Editing a minibinder against a DUF3253 domain-containing protein

The residue to watch in this site was a methionine on one of the target's helices, with a leucine-rich patch on one side and a long loop on the other. Our target was a DUF3253 domain-containing protein, and our binder a 94-residue helical miniprotein.

Target sequence: MALHRFEKGELGHWLRIVADNCEPGAAQTEVPAHVAQALETLRCIQAGADGRWLITDKGKLALRMEEPGAIHLR

Starting binder: SSKEKREFLAKLSEEDLEEIARTIIEMMKNGEEDVEKIKRAVIRRFSRFSEKDKRILDRALENLIEWLYYSGGGELYSEEEIMRMFRNAVEGLQ

Co-folded model of the target and the binder:
């Protein structure tokens, strides 16, 4: 049994991209299949009706966990 | 609620947070892969907490430990980073 291990911050990077893809009018960035599989297994993303990845509440919590600190950018 | 989460976090000293992070790091370094075993090892150290507070701890730990496993294990994150991630996990609960 060998788990695919991601580099530090790698899952968080792609999860942020999924979140950005969910914004209205956003340009769509494709997520690599192996990353999407891991995020879906964690239930951080789910497939939408149109086949696009949608961030879940659990995914938003994961993004919160990855935040380095209180940086307020607008 | 945000007030409930802040009150919970206020009950944890920096030493408590360090102990949470060290327990997770130590168990992951020793090859423990069972999220429930790691959660229980941490929660056992907080028997003084009410059942409500233990549920918050349980939920935050589950999310944190699962995320750490997929993100390369606790070995890639420092004790301080894990302490921060735990606080953020509590604050991010619904």
């Amino acid at each position: 049994m060998a788990l695919h291990r991601f580099e530090k911050g790698e899952l968080g990077h792609w999860l942020r991209i999924v979140a950005d893809n969910c914004e209205p009018g956003a340009a769509q960035t494709e997520v690599p299949a192996h990353v999407a599989q891991a995020l879906e297994t964690l239930r951080c993303i789910q497939a939408g009706a149109d086949g696009r990845w949608l961030i879940t509440d659990k995914g938003k919590l994961a993004l919160r966990m990855e935040e380095p600190g209180a940086i307020h950018l607008r | 609620s945000s007030k409930e989460k802040r009150e919970f976090l206020a009950k944890l000293s920096e030493e408590d947070l360090e102990e949470i992070a060290r327990t997770i790091i130590e168990m992951m370094k020793n090859g423990e892969e069972d999220v429930e075993k790691i959660k229980r090892a941490v929660i056992r150290r907080f028997s003084r907490f009410s059942e409500k507070d233990k549920r918050i701890l349980d939920r935050a730990l589950e999310n944190l430990i699962e995320w750490l496993y997929y993100s390369g294990g606790g070995e890639l994150y420092s004790e301080e980073e894990i302490m921060r991630m735990f606080r953020n996990a509590v604050e991010g609960l619904q």

That methionine, Met65, lay against binder Leu64, Trp67, Met85, Asn88 and Ala89. Trp67 also reached into the leucine-rich patch, and salt bridges ringed the site. Every structure and outcome here was computed, by comparing predicted interfaces, and none was measured.

1. We begin with Tyr70 to Gln and Leu93 to Ile. Against the starting design, this mutant's predicted hold was far looser. On the binder's fourth helix, Tyr70 had covered target Ala38, Thr41 and Leu42, whereas glutamine kept only Leu42. Position 93 still just grazed target Leu61. A polar amide may have suited this largely nonpolar patch poorly.

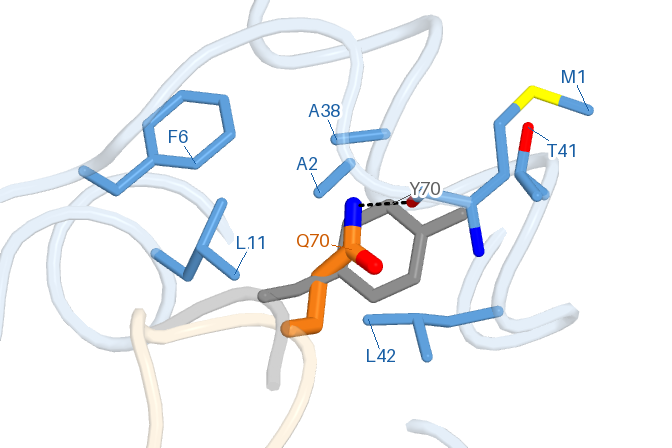
Tyr70 to Gln near target Ala38, Thr41 and Leu42, with the old side chain gray, the new one orange and target residues blue. Only one of the repeated predictions is pictured each time, with dashes for its possible hydrogen bonds; the discussion ignores those that don't recur across predictions.

2. Glu33 to Leu with Gln94 to Asn appeared inconsequential for predicted binding. Loop residue 33 lost a faint touch on target Met1, and the shorter terminal asparagine left target Asp57. Those peripheral contacts seemed dispensable.

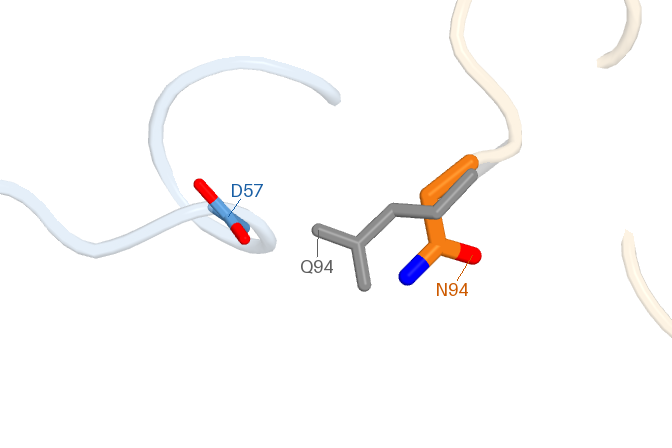
Gln94 to Asn beside target Asp57.

3. After Glu33 to Gln, Tyr70 to Lys and Glu91 to Lys, modelled binding deteriorated. Lys70 lay against target Leu11 and Leu42, a potentially costly place for a charge. On the fifth helix, Lys91 gave up the salt bridge to target Arg64, while Gln33 made no lasting contact.

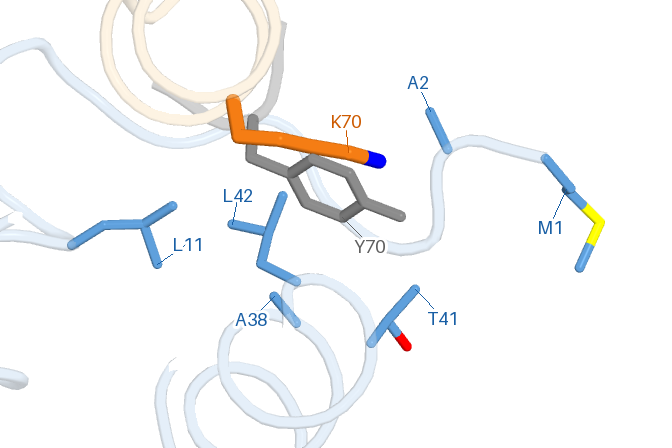
Tyr70 to Lys near target Leu11, Ala38, Thr41 and Leu42.

4. Glu66 to Gln and Met85 to Arg yielded a looser binder in the prediction. The fourth helix's salt bridge to target Lys58 became a hydrogen bond. Arg85, on the fifth helix, paired with target Glu66 but abandoned Met65. The new charge pair apparently could not repay those losses.

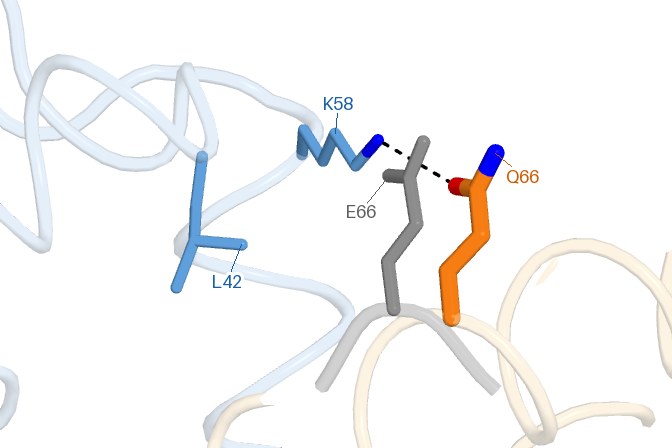
Glu66 to Gln with target Leu42 and Lys58.

5. With Asn63 to Ala, Leu76 to Asn and Glu91 to Arg, affinity was estimated to be higher, and this mutant became the best design so far. Ala63, on the fourth helix, kept target Leu61 and added Met65, plausibly a better nonpolar fit. Yet loop residue 76 nearly let go of target Lys8, and position 91 lost its bridge to Arg64. No single edit could claim the gain.

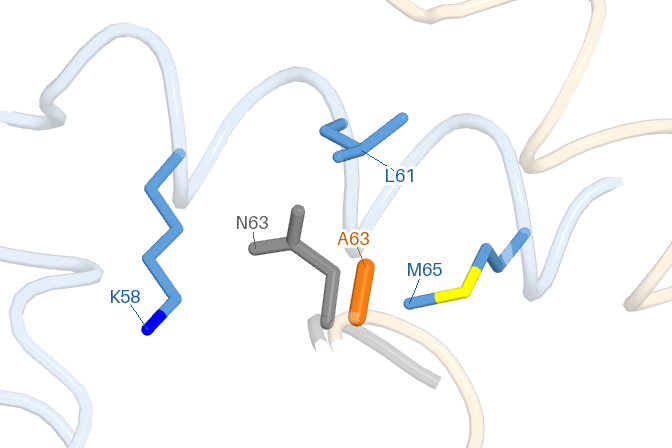
Asn63 to Ala among target Lys58, Leu61 and Met65.

6. Next came Glu33 to Arg and Tyr69 to Leu. Judged against the best design so far, the predicted hold was firmer, and both were kept. Leu69 dropped the tyrosine's contact with target His4, and Arg33 sat near the like-charged target Arg5. Binder Tyr70 regained target Ala38 but left Leu3. These contacts did not explain the improvement.

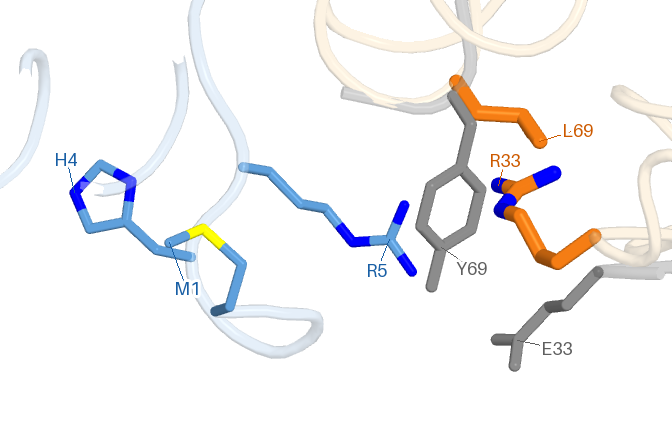
Tyr69 to Leu and Glu33 to Arg near target Met1, His4 and Arg5.

7. Ser71 to Gln, Arg84 to Tyr and Leu93 to Val appeared highly detrimental to computed binding. Gln71 gained hydrogen bonds to target Glu66 and the Leu11 backbone, and Val93 met target Leu61. On the fifth helix, however, Arg84 had bonded to the target's Glu67 backbone and rested on Pro68. Tyrosine merely skimmed that loop, a likely source of the loss.

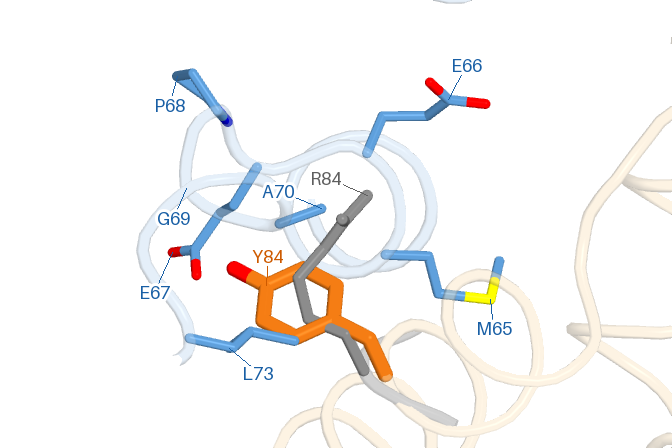
Arg84 to Tyr along the target stretch from Met65 to Ala70.

8. Following Arg33 to Leu, Met85 to Gly and Arg91 to Glu, predicted binding deteriorated sharply. Glu91 restored the bridge to target Arg64, and Leu33 brushed target Leu3. Glycine, though, all but lost target Met65 and tends to destabilize helices, which may have outweighed the recovered bridge.

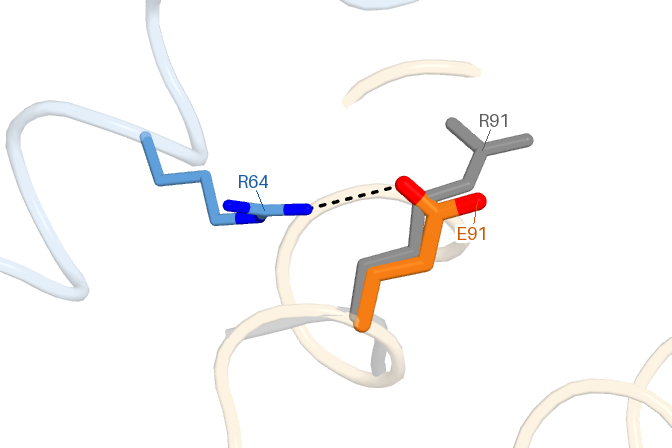
Arg91 to Glu opposite target Arg64.

9. Glu66 to Ala with Glu81 to Tyr yielded a far looser modelled binder. These helical glutamates had paired with target Lys58 and Lys8, respectively. Both bridges vanished, the binder shifted, and its Leu64 came off target Met65. The two charge pairs may have helped set the orientation.

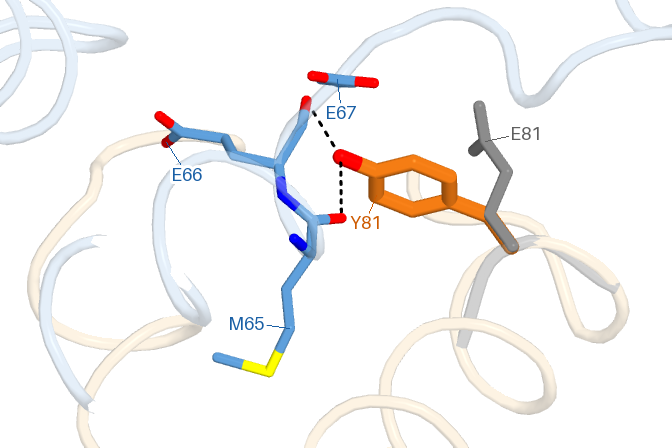
Glu81 to Tyr near target Met65, Glu66 and Glu67, with the old binder laid onto the new pose.

10. For Tyr70 to Ala and Glu81 to Asp, estimated affinity was close to that of the best design so far, which stayed in place. Aspartate preserved the bridge to target Lys8, alanine still met target Leu42, and binder Tyr77 gained hydrogen bonds. The ring at 70 thus seemed optional here, so polarity may have been the trouble with glutamine and lysine.

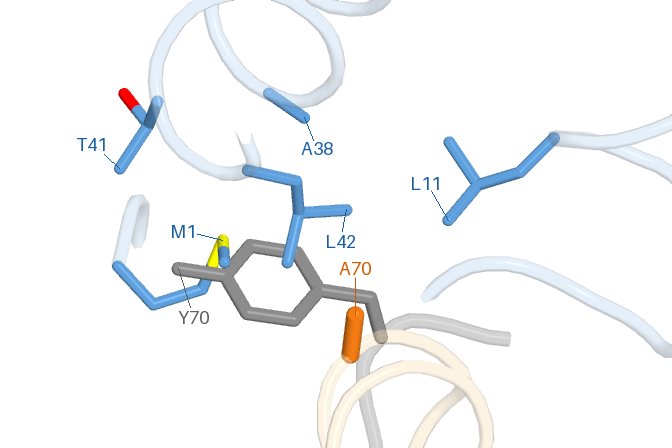
Tyr70 to Ala near target Leu11, Ala38, Thr41 and Leu42.

11. With Ser2 to Glu and Arg87 to Val, the predicted hold was firmer, and we carried both forward. Position 2 stayed clear of the target. Arg87, on the fifth helix, had lacked a steady partner, but valine settled against target Ile71. Binder Leu9, Leu12 and Leu17 also gathered around target Leu73, suggesting that the target's tail had found a hydrophobic resting place.

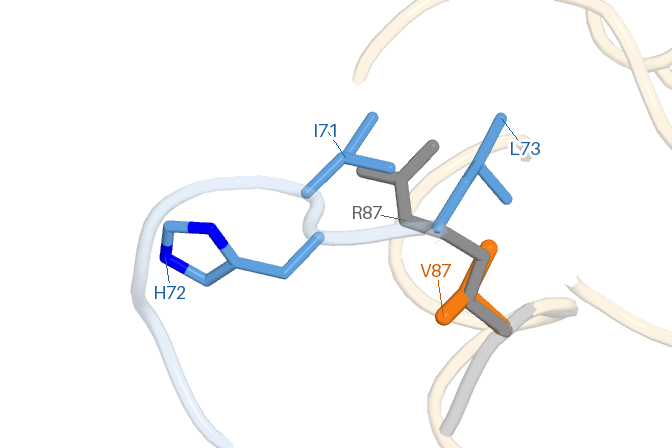
Arg87 to Val beside target Ile71, His72 and Leu73.

12. Ala10 to Met and Arg84 to Met appeared strongly detrimental to modelled binding. On the first helix, position 10 lost its backbone hydrogen bond to target Arg74. Met84 still lay on target Pro68, Gly69 and Ile71 but could not bond to the Glu67 backbone. Packing alone was perhaps too little for this loop.

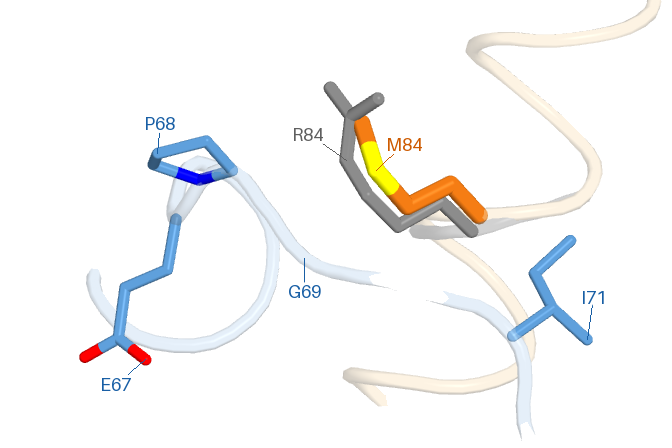
Arg84 to Met against target Glu67, Pro68, Gly69 and Ile71.

13. After Leu12 to Glu and Asn88 to Tyr, computed binding deteriorated. Loop residue 12 released target Leu73 and Arg74. On the fifth helix, asparagine's compact amide had bonded to the backbone of target Arg64 and Glu67, whereas the bulky tyrosine only leaned on Arg64. Either loss could have mattered.

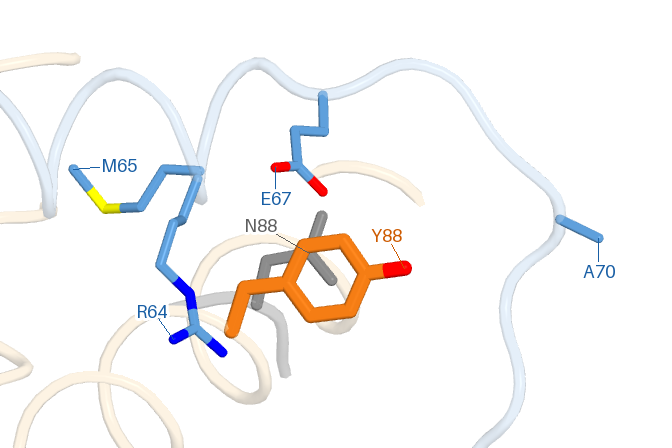
Asn88 to Tyr near target Arg64, Met65 and Glu67.

14. Ala10 to Ile and Leu64 to Ile yielded a binder predicted to match the best design so far, and were not kept. Ile10 traded the backbone bond for packing against target Arg74, and Ile64 retained target Met65. Binder Arg84 lost its bond to target Glu67 here too, so that bond alone could not explain the arginine's apparent value.

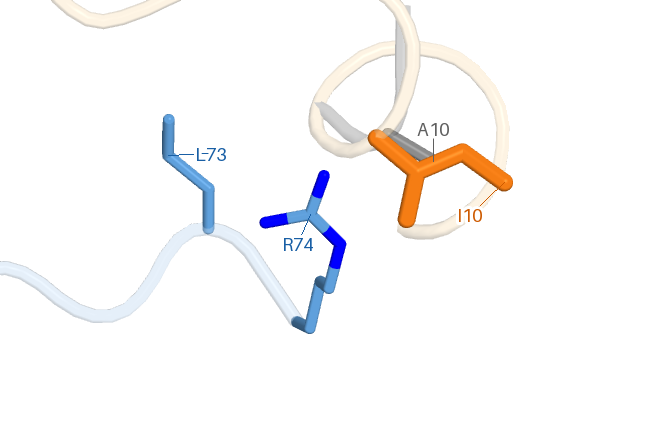
Ala10 to Ile beside target Leu73 and Arg74.

15. With Leu9 to Ala, Arg33 to Tyr and Leu69 to Met, affinity was estimated to be lower. Ala9, on the first helix, still reached target Leu73, but binder Leu12 no longer did. Tyr33 left target Leu3 and Arg5, and Met69, like leucine, hardly met Leu3. Thinner packing at both ends of the target was a possible cause.

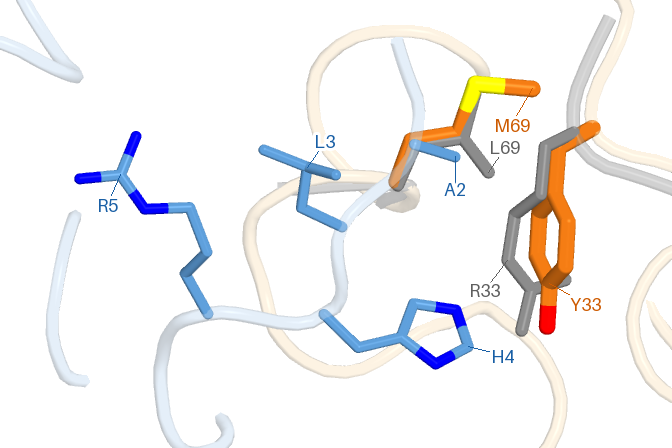
Arg33 to Tyr and Leu69 to Met near target Ala2, Leu3, His4 and Arg5.

16. With Leu9 to Ala and Ala89 to Asp, the predicted hold was much looser. Ala9 now scarcely reached target Leu73. Asp89, on the fifth helix, put a charge against target Met65, while binder Ala63 and Asn88 lost their contacts there. Burying a carboxylate on that methionine was probably costly.

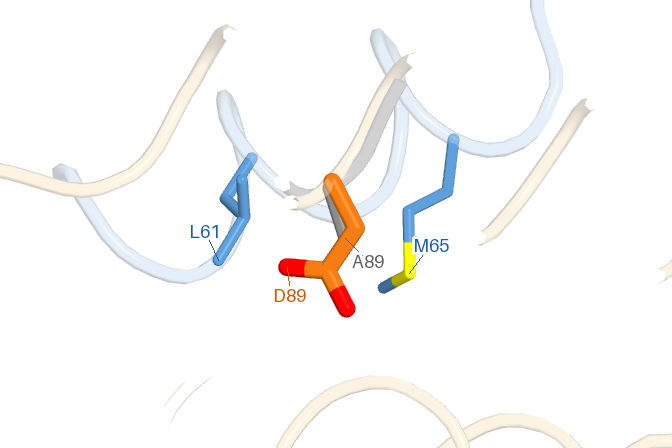
Ala89 to Asp next to target Leu61 and Met65.

17. Leu12 to Ala and Arg84 to Phe appeared very detrimental to predicted binding. Ala12 lost target Leu73 and Arg74, and binder Leu9 and Leu17 also left Leu73. Phe84 retained only target Ile71. The grip on both loop and tail seemed to have unravelled.

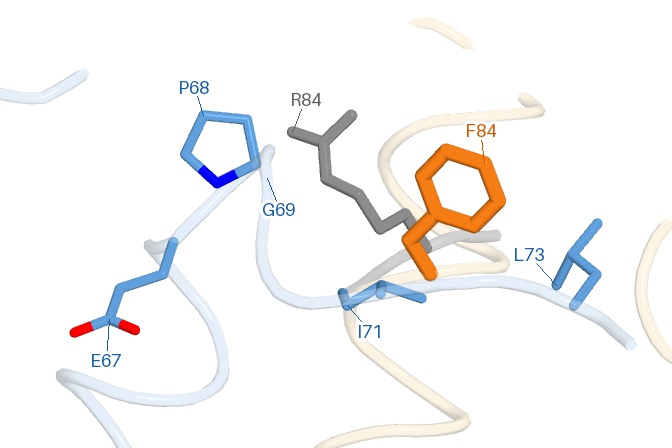
Arg84 to Phe near target Glu67, Pro68, Gly69, Ile71 and Leu73.

18. After Ala10 to Leu, Glu81 to Lys and Arg84 to Gly, modelled binding deteriorated. Leu10 packed against target Arg74 instead of bonding to it. Lys81 exchanged the bridge to target Lys8 for bonds to the Glu66 and Glu67 backbone, perhaps partly covering for Gly84, which had almost no contact with the loop.

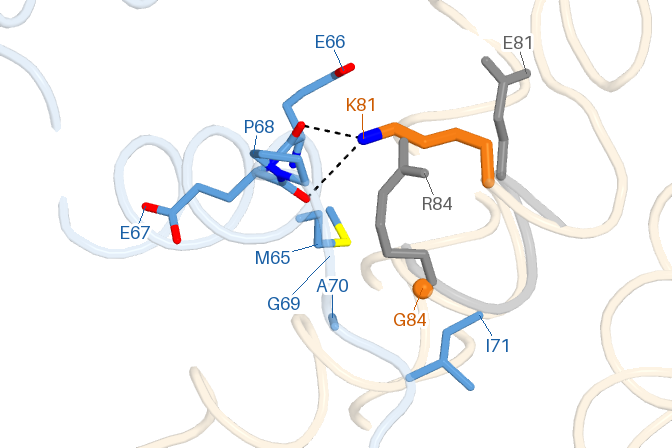
Arg84 to Gly and Glu81 to Lys along target Met65 to Ile71.

The best design overall was mutant 11, which included the edits of mutants 5 and 6. Its interface was confidently modelled, and it was predicted to bind far better than the start.

Final binder: SEKEKREFLAKLSEEDLEEIARTIIEMMKNGERDVEKIKRAVIRRFSRFSEKDKRILDRALEALIEWLLYSGGGENYSEEEIMRMFVNAVRGLQ

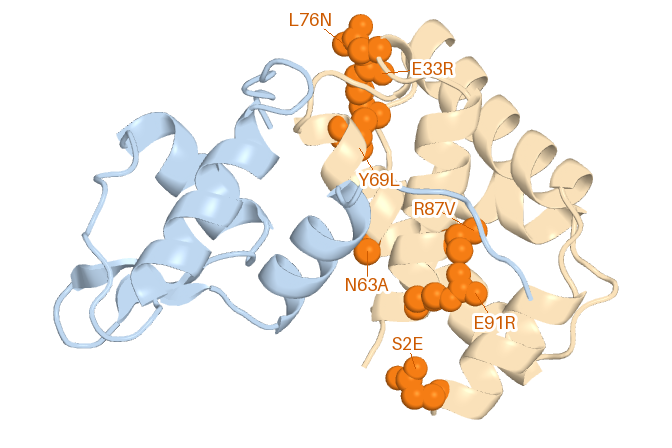
The final complex, with the target pale blue, the binder pale orange and side chains that differ from the start as orange spheres.

So what did this target want? Edits always came in groups, so these preferences are inferences. The predictions favored nonpolar cover for target Met65, from binder Ala63, leucine or isoleucine at 64, Met85 and Ala89. Binder Trp67 filled the leucine-rich patch, though it was never varied, and position 70 accepted tyrosine or alanine. Binder Arg84 and Asn88 suited the exposed backbone around target Glu67, while Val87 and the leucines at 9, 12 and 17 cradled target Ile71 and Leu73. Acidic side chains at binder 66 and 81 were favored opposite target Lys58 and Lys8, but the bridge to Arg64 was expendable. The predictions argued against charge or glycine at binder 85, charge at 89, glutamine or lysine at 70, bulk at 88, trimming the leucines at 9 and 12, and every replacement tried for Arg84.